Designing a minibinder against RecR

The target was the bacterial recombination protein RecR: MCVVEEPLDVIAIERTGVYKGLYHVLHGAISPVDGILPQDLRIRELIQRVQREPVQEVILATNPTLEGEATAEYIARQLRTHPVRLTRLARGLPMGGDLEYADEVTLSRALQGRSEWHQ

The starting binder was: GLREERAALRRELKAALLRGGFSSGKADRTVDLVFEAESALYPSEAEVLRNVRKAIEKLQRKLDQ

Co-folded model of the target and the binder:
């Protein structure tokens, strides 16, 4: 199950052709500045789906923003006790980008998200 | 009614996806997935159709850039 913020995110992921599962749309992200709390999103419904359906994996595909990361973390905590694999979209440098011009946060997240070199 | 509106929105979403470069088969799958995601655990057909209409409008604006 792929968890996204908006219906257009479904379209974006489907354009890649690499995901074959179902989606859950939250209709937003947690934002204390804008007064958007977890209860304002479809998070309770997500938890109910995980409990009632044979969900093996939940992909946290919220945007790589402060709000999207906070939302992903909140959902991960709510699902901590559930027998489901939790994954997050990989974060990295965009193709064609120079390391010299990457900002500190972007580079830090790319280093934190590094993976094994496969032969 | 709502059934007729659903059918119209499905056609409209598919047309927007084709305009955006989706193949017909991928567009059909994507339409199904959007409607399923909006319908899951949410109570009314009218709300589903309103949300899908908003998504179509946003997609069309993006394509018009």
């Amino acid at each position: 199950m792929c968890v996204v913020e908006e219906p257009l995110d479904v379209i974006a992921i489907e354009r890649t052709g690499v995901y074959k599962g179902l989606y859950h749309v939250l209709h937003g992200a947690i934002s204390p500045v804008d007064g958007i709390l977890p209860q304002d999103l479809r998070i309770r419904e997500l938890i109910q789906r995980v409990q009632r359906e044979p969900v093996q994996e939940v992909i946290l595909a919220t945007n790589p923003t402060l709000e999207g990361e906070a939302t992903a973390e909140y959902i991960a905590r709510q699902l901590r006790t559930h027998p489901v694999r939790l994954t997050r979209l990989a974060r990295g440098l965009p193709m064609g980008g120079d390391l010299e011009y990457a900002d500190e946060v972007t580079l830090s997240r790319a280093l934190q998200g590094r993976s094994e070199w496969h032969q | 009614g709502l059934r007729e509106e659903r059918a119209a929105l499905r056609r409209e979403l598919k047309a927007a996806l084709l305009r955006g470069g989706f193949s017909s088969g991928k567009a059909d799958r994507t339409v199904d997935l959007v409607f399923e995601a909006e319908s899951a655990l949410y109570p009314s057909e009218a709300e589903v159709l309103r949300n899908v209409r908003k998504a179509i409008e946003k997609l069309q604006r993006k394509l018009d850039q």

All structures and all shifts in binding described here came from computation, and none was checked by experiment.

The first design made the binder replacements Ala37→Gly/Leu59→Phe, and computed binding went down. Ala37, in the second helix, had rested against target Tyr23, whereas glycine made no lasting contact. In the third helix, phenylalanine packed against target Leu8 and Ile11, which leucine had only grazed. Binder Val34 and Ala40 also lost their contacts with target Val10 and Arg49. Weaker packing along the second helix may have outweighed the new hydrophobic contact, and the starting sequence remained the parent.

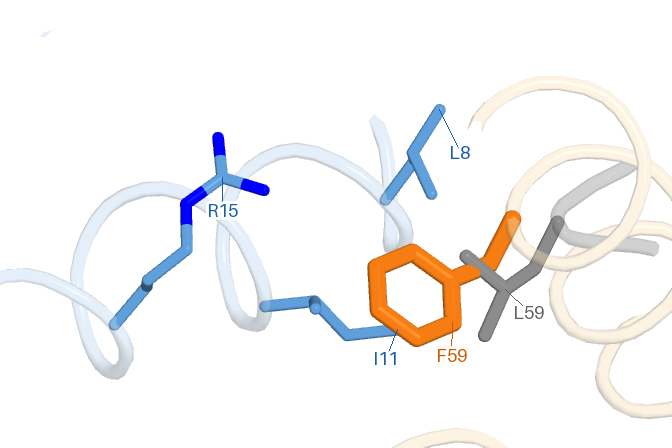
Binder Leu59→Phe is shown near target Leu8, Ile11 and Arg15, with the old side chain gray, the new one orange and target residues blue. These views use one predicted model apiece and draw its polar contacts as dashes; some don't hold up in repeat predictions, and the text doesn't count them.

Glu38→Ser, in the second helix, was computed to be strongly unfavorable. The glutamate had packed against target His27 and formed a hydrogen bond with it. With serine, the binder could not be placed reliably on the target. Serine can form hydrogen bonds too, but was probably too short to make this one.

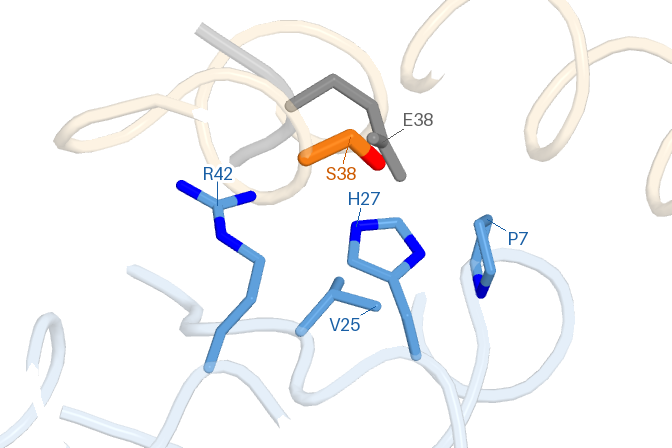
Binder Glu38→Ser is shown with target Pro7, Val25, His27 and Arg42.

With Phe22→Gln, in the loop after the first helix, computed binding went up. Phenylalanine had lain against target Ile11, Glu14 and Arg15, while glutamine packed only on Arg15. A salt bridge from binder Glu47 to target Arg42 also disappeared. A polar amide may suit these charged neighbors, but the contacts did not explain the gain. This design became the parent sequence.

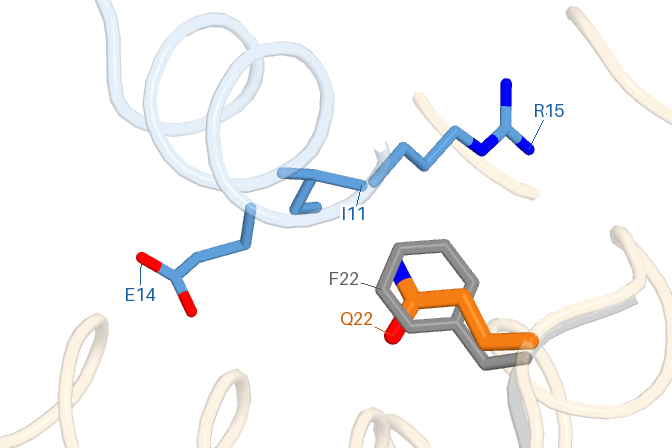
Binder Phe22→Gln is shown with target Ile11, Glu14 and Arg15.

Asn51→Gln/Lys58→Arg, both in the third helix, sent computed binding sharply down. Asparagine had packed against target His27, which the longer glutamine hardly reached. Arginine kept lysine's contact with target Leu8 and added a salt bridge to target Glu6, and binder Tyr42 gained a hydrogen bond to target Arg42. The new polar contacts evidently did not compensate, perhaps because the fit at His27 mattered more.

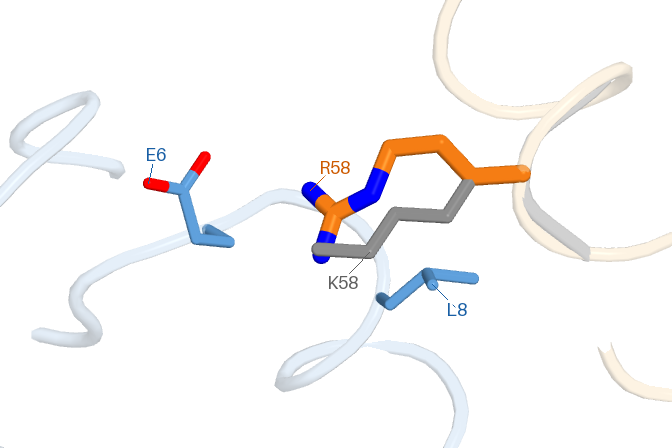
Binder Lys58→Arg is shown with target Glu6 and Leu8.

Leu33→Ala/Leu41→Ile, both in the second helix, was computed to be favorable. Alanine still contacted target Glu14 and Tyr23, and isoleucine kept leucine's contacts with target Val25, Arg42 and Glu45. The gain came even though binder Arg29 moved near the like charge of target Lys20. Less bulk at 33 or different branching at 41 may have seated the helix better, but their effects could not be separated. Both entered the parent sequence.

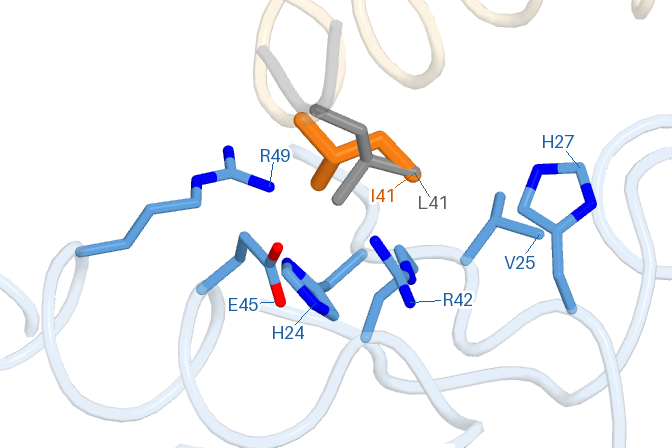
Binder Leu41→Ile is shown with target His24, Val25, His27, Arg42, Glu45 and Arg49.

Ala40→Leu, in the same helix, brought computed binding far down. Both side chains touched target Arg49, but with leucine present, binder Ala37 lost its contact with target Tyr23. The extra bulk probably held the helix away from the target, costing a contact one turn away.

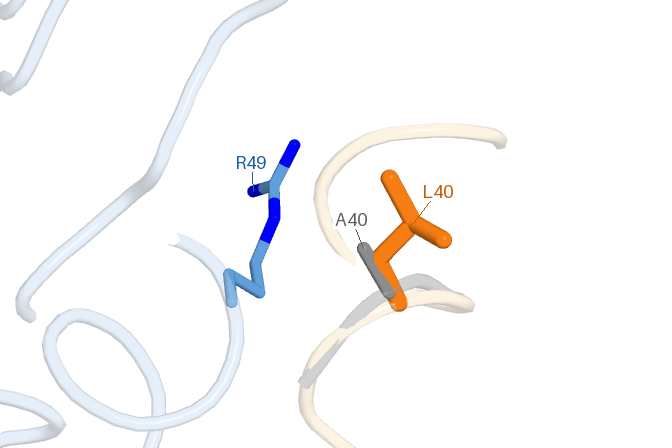
Binder Ala40→Leu is shown with target Arg49.

Ala55→Trp, in the third helix, was computed to be highly unfavorable. Alanine's methyl group had sat against target Pro7, and the tryptophan design gave no dependable model of the complex. The likely reason was too little room for an indole ring beside the rigid proline.

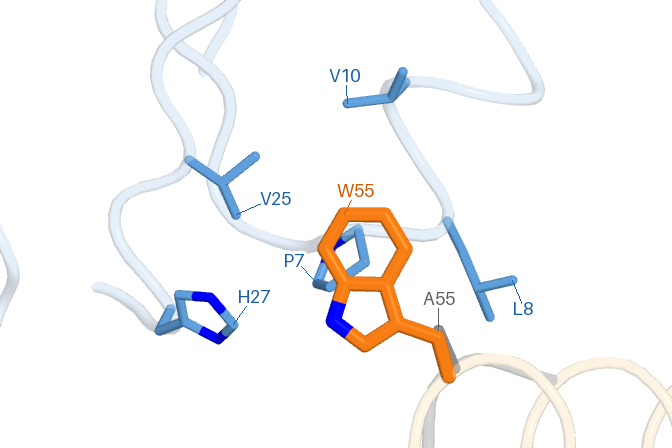
Binder Ala55→Trp is shown with target Pro7, Leu8, Val10, Val25 and His27.

For Arg29→Glu/Ala55→Leu, computed binding went down. Leucine extended the contact at 55 from target Pro7 to Leu8 and Ile11. In the second helix, the charge reversal removed the repulsion with target Lys20, but turned a salt bridge with target Glu14 into a meeting of two acids. Binder Lys26 shifted its hydrogen bond from the backbone of target Arg15 to that of Glu14, and formed a salt bridge there too. Either the new repulsion or crowding at 55 could have caused the loss.

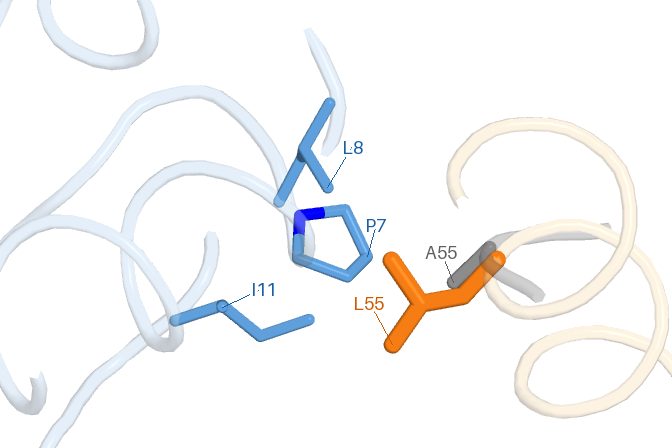
Binder Ala55→Leu is shown with target Pro7, Leu8 and Ile11.

Leu17→Val/Ala55→Lys made computed binding go down steeply. Leu17, in the first helix, had packed on target Ile11, and Ala55 on target Pro7. The new binding arrangement was too uncertain to interpret. Valine may have fallen short of Ile11, or the long, charged lysine may have fitted poorly beside Pro7.

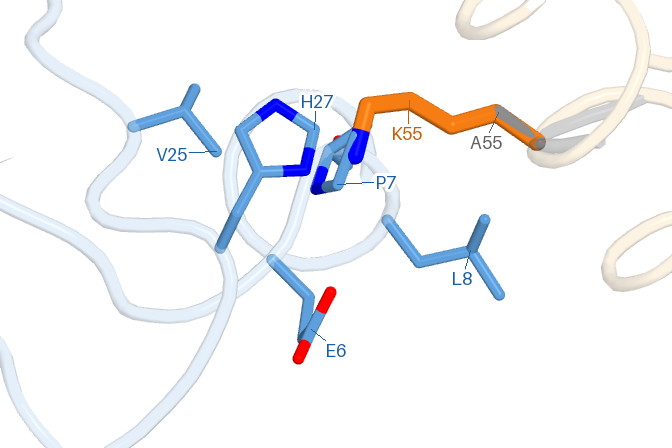
Binder Ala55→Lys, overlaid on the parent's pose, is shown with target Glu6, Pro7, Leu8, Val25 and His27.

Leu13→Tyr/Tyr42→Phe was computed to be very unfavorable. In the first helix, tyrosine packed against target Ile11, which leucine had only brushed, and binder Leu59 gained contact with target Leu8. In the loop after the second helix, phenylalanine kept the contact with target His27 but lost target Arg42, while binder Ile41 lost target Val25. Removing the hydroxyl may have loosened this end of the interface, or the ring at 13 may have displaced the binder.

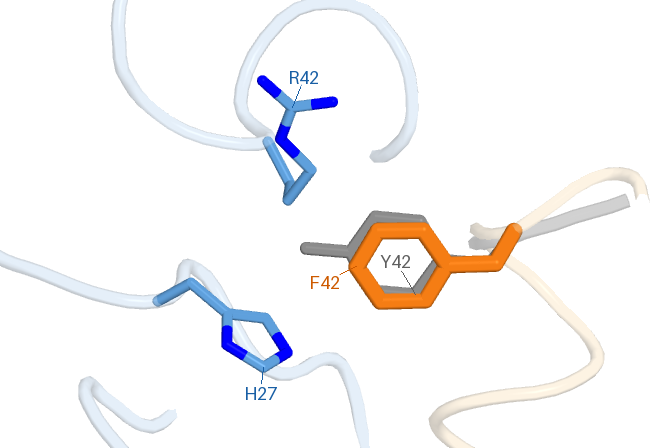
Binder Tyr42→Phe is shown with target His27 and Arg42.

Lys26→Leu, in the second helix, left computed binding about the same. Lysine had donated a hydrogen bond to the backbone of target Arg15, and leucine packed against that residue instead. Either the packing made up for the bond or neither contributed much. The parent kept its lysine.

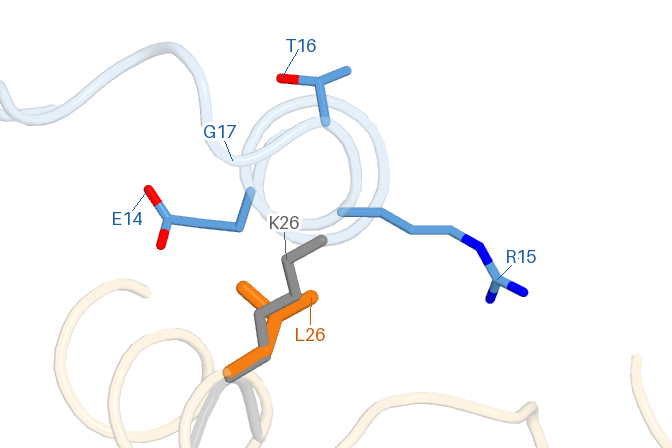
Binder Lys26→Leu is shown with target Glu14, Arg15, Thr16 and Gly17.

Ala37→Gly, now made alone, drove computed binding far down. Without the methyl group, contact with target Tyr23 nearly vanished, although binder Val34 gained a contact with target Ile11. Glycine also tends to destabilize helices, so both packing and rigidity may have suffered. This suggested that glycine had contributed to the first design's loss, though the parent sequence had since changed.

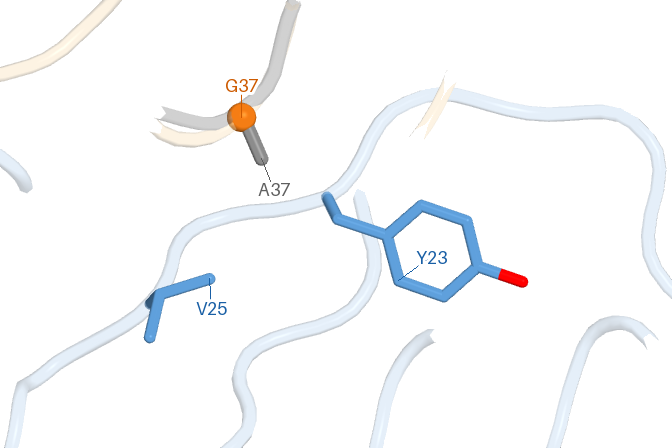
Binder Ala37→Gly is shown with target Tyr23 and Val25.

With Leu13→Arg/Ala37→Ile, computed binding went down heavily. Leu13 had lain at the edge of target Ile11 and Ala37 against target Tyr23, and no credible complex emerged once they were replaced. A branched side chain may have overfilled the space at 37, although placing a charge near the hydrophobic Ile11 could also have been responsible.

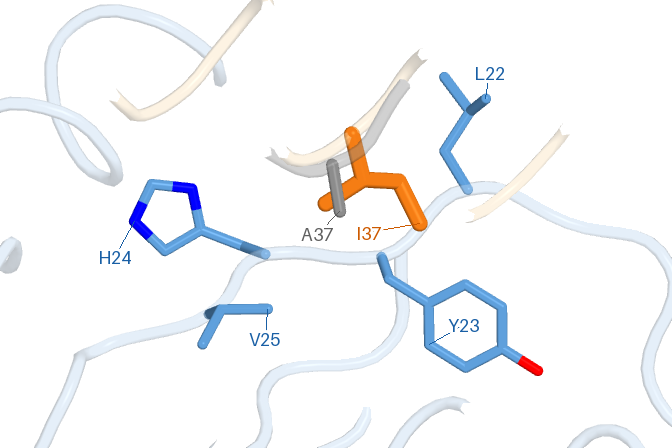
Binder Ala37→Ile, overlaid on the parent's pose, is shown with target Leu22, Tyr23, His24 and Val25.

Lys26→Ser was computed to be roughly neutral and was not retained. Serine gave up the hydrogen bond to the backbone of target Arg15 and only skimmed target Glu14. Binder Arg29 also lost its salt bridge to Glu14. Both polar contacts thus appeared dispensable, perhaps because water competes well for such partners.

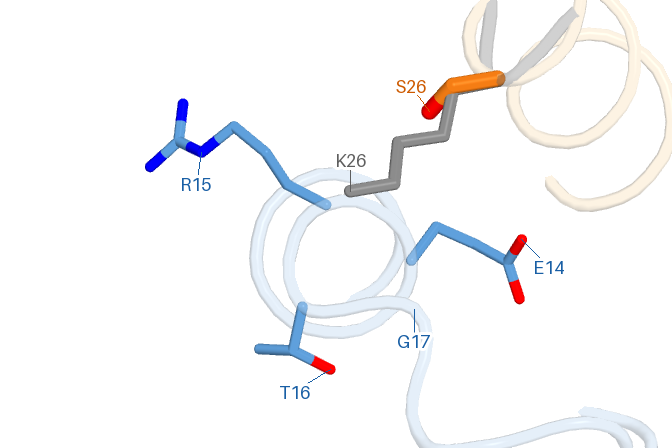
Binder Lys26→Ser is shown with target Glu14, Arg15, Thr16 and Gly17.

Glu38→Tyr took computed binding a long way down. Glutamate's hydrogen bond to target His27 was given up for a bulky ring, and the binder's position on the target became uncertain. Since small serine had fared similarly, this site probably needed glutamate's particular reach and carboxylate, and a hydroxyl was no substitute.

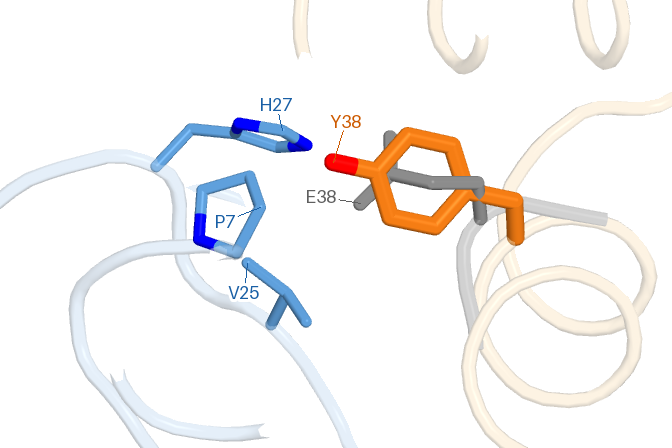
Binder Glu38→Tyr is shown with target Pro7, Val25 and His27.

For Gln22→Phe/Tyr42→Trp, computed binding went up. Glutamine had been only loosely touching target Ile11 and Arg15 in this parent, and the restored phenylalanine packed against both and against target Glu14. Binder Lys26 also gained packing on Arg15. Tryptophan kept tyrosine's contacts with target His27 and Arg42, offering them a broader aromatic face. Because removing Phe22 had earlier been favorable, either tryptophan supplied the gain or the preference at 22 depended on the surrounding sequence. Both replacements passed into the parent sequence.

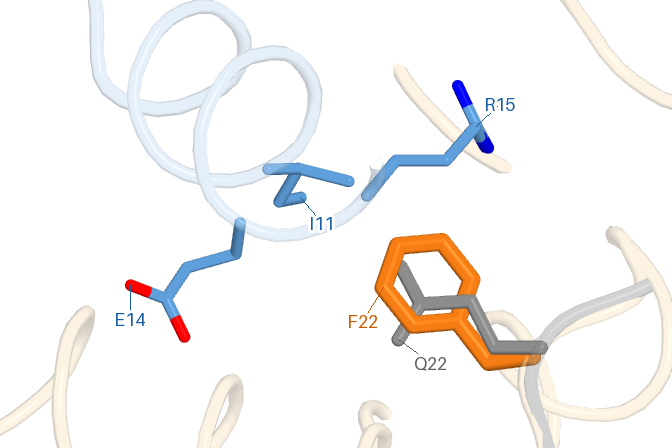
Binder Gln22→Phe is shown with target Ile11, Glu14 and Arg15.

After Lys26→Arg, computed binding was essentially unchanged. Arginine reproduced both the packing on target Arg15 and the hydrogen bond to its backbone, as might be expected of another long, basic side chain. Lysine stayed in the parent.

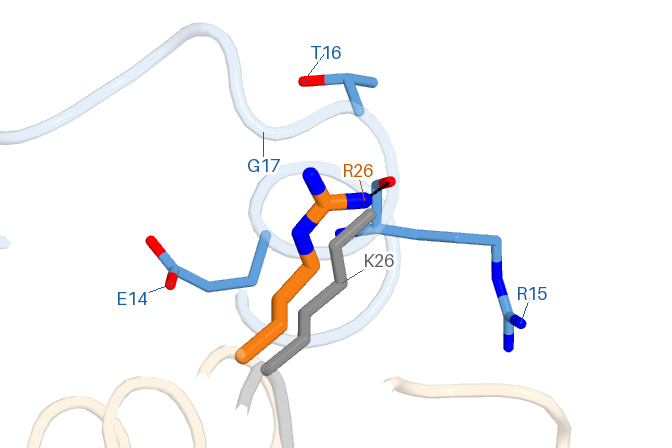
Binder Lys26→Arg is shown with target Glu14, Arg15, Thr16 and Gly17.

Trp42→Glu/Ala55→Glu was computed to be unfavorable. At 42, a salt bridge to target Arg42 replaced the ring's packing on that residue and target His27. At 55, glutamate still touched target Pro7 and accepted a hydrogen bond from the backbone of target Leu8, but it approached the like charge of target Glu6. The lost aromatic packing, the repulsion or both probably outweighed the new polar bonds.

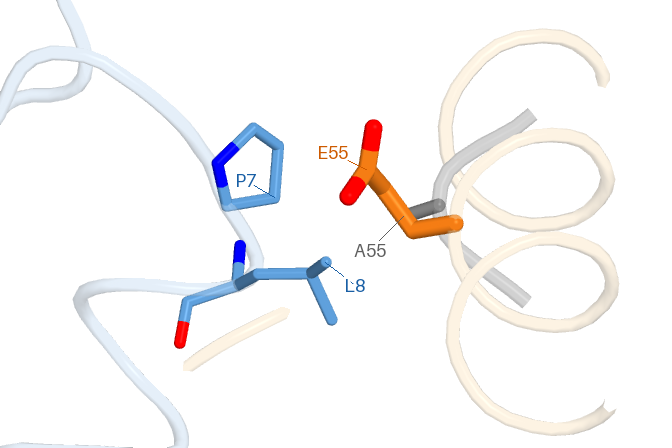
Binder Ala55→Glu is shown with target Pro7 and Leu8.

Ala33→Gln/Ile41→Val moved computed binding neither clearly up nor down. Glutamine kept target Tyr23 but lost target Glu14. The shorter valine kept target Arg42 and touched target His24 in place of Val25 and Glu45. Meanwhile, binder Arg29 moved away from target Lys20 and hydrogen-bonded to the backbone of target Gly21. Gains and losses may have canceled, and the parent sequence stood.

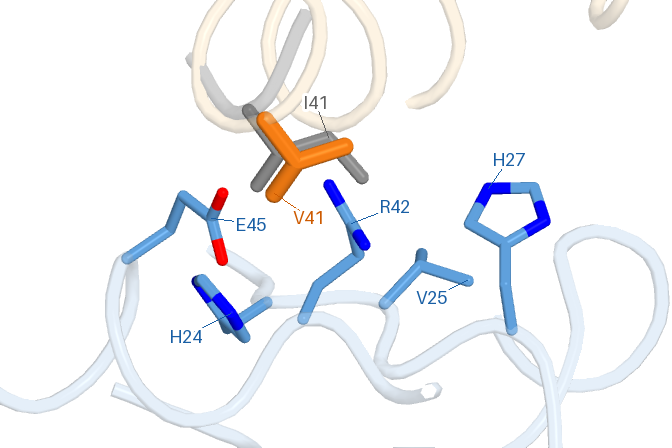
Binder Ile41→Val is shown with target His24, Val25, His27, Arg42 and Glu45.

The best design overall carried Leu33→Ala/Leu41→Ile/Tyr42→Trp, with Phe22 back as it began. Its computed binding was far above that of the start, and its interface was modeled with confidence.

Its sequence was: GLREERAALRRELKAALLRGGFSSGKADRTVDAVFEAESAIWPSEAEVLRNVRKAIEKLQRKLDQ

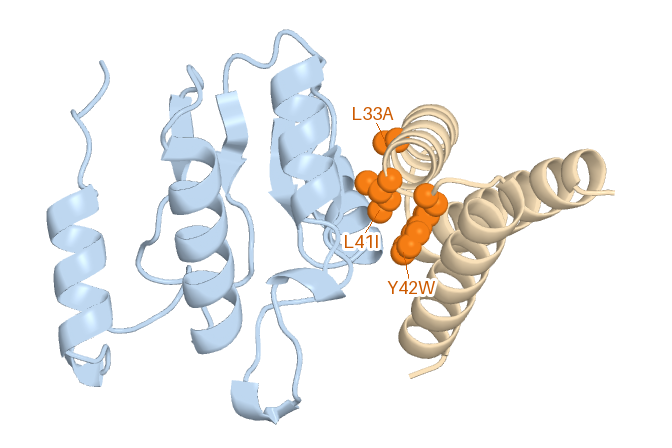
The final complex is shown with the target pale blue, the binder pale orange and side chains that differ from the start as orange spheres.

The predictions favored a close fit of the binder's second helix, with glutamate at 38 bonding to target His27 and alanines at 37 and 40 facing target Tyr23 and Arg49. Alanine was also preferred at 55, against target Pro7. Every design with a larger residue at one of these three alanines lost computed binding, as did those with glycine at 37, although several carried a second replacement.

On less direct evidence, the predictions favored tryptophan at 42 against target His27 and Arg42, a branched hydrophobic residue at 41, alanine at 33 and asparagine at 51. Binder Leu17, Phe22 and Thr30 covered target Ile11, although the preference at 22 was unsettled, and position 26 accepted varied side chains. The changes to avoid were crowding the alanine sites, replacing Glu38 and, more tentatively, placing acids near target Glu6 or Glu14. Added salt bridges did not make up for these designs' losses, and preserving close packing appeared to matter more.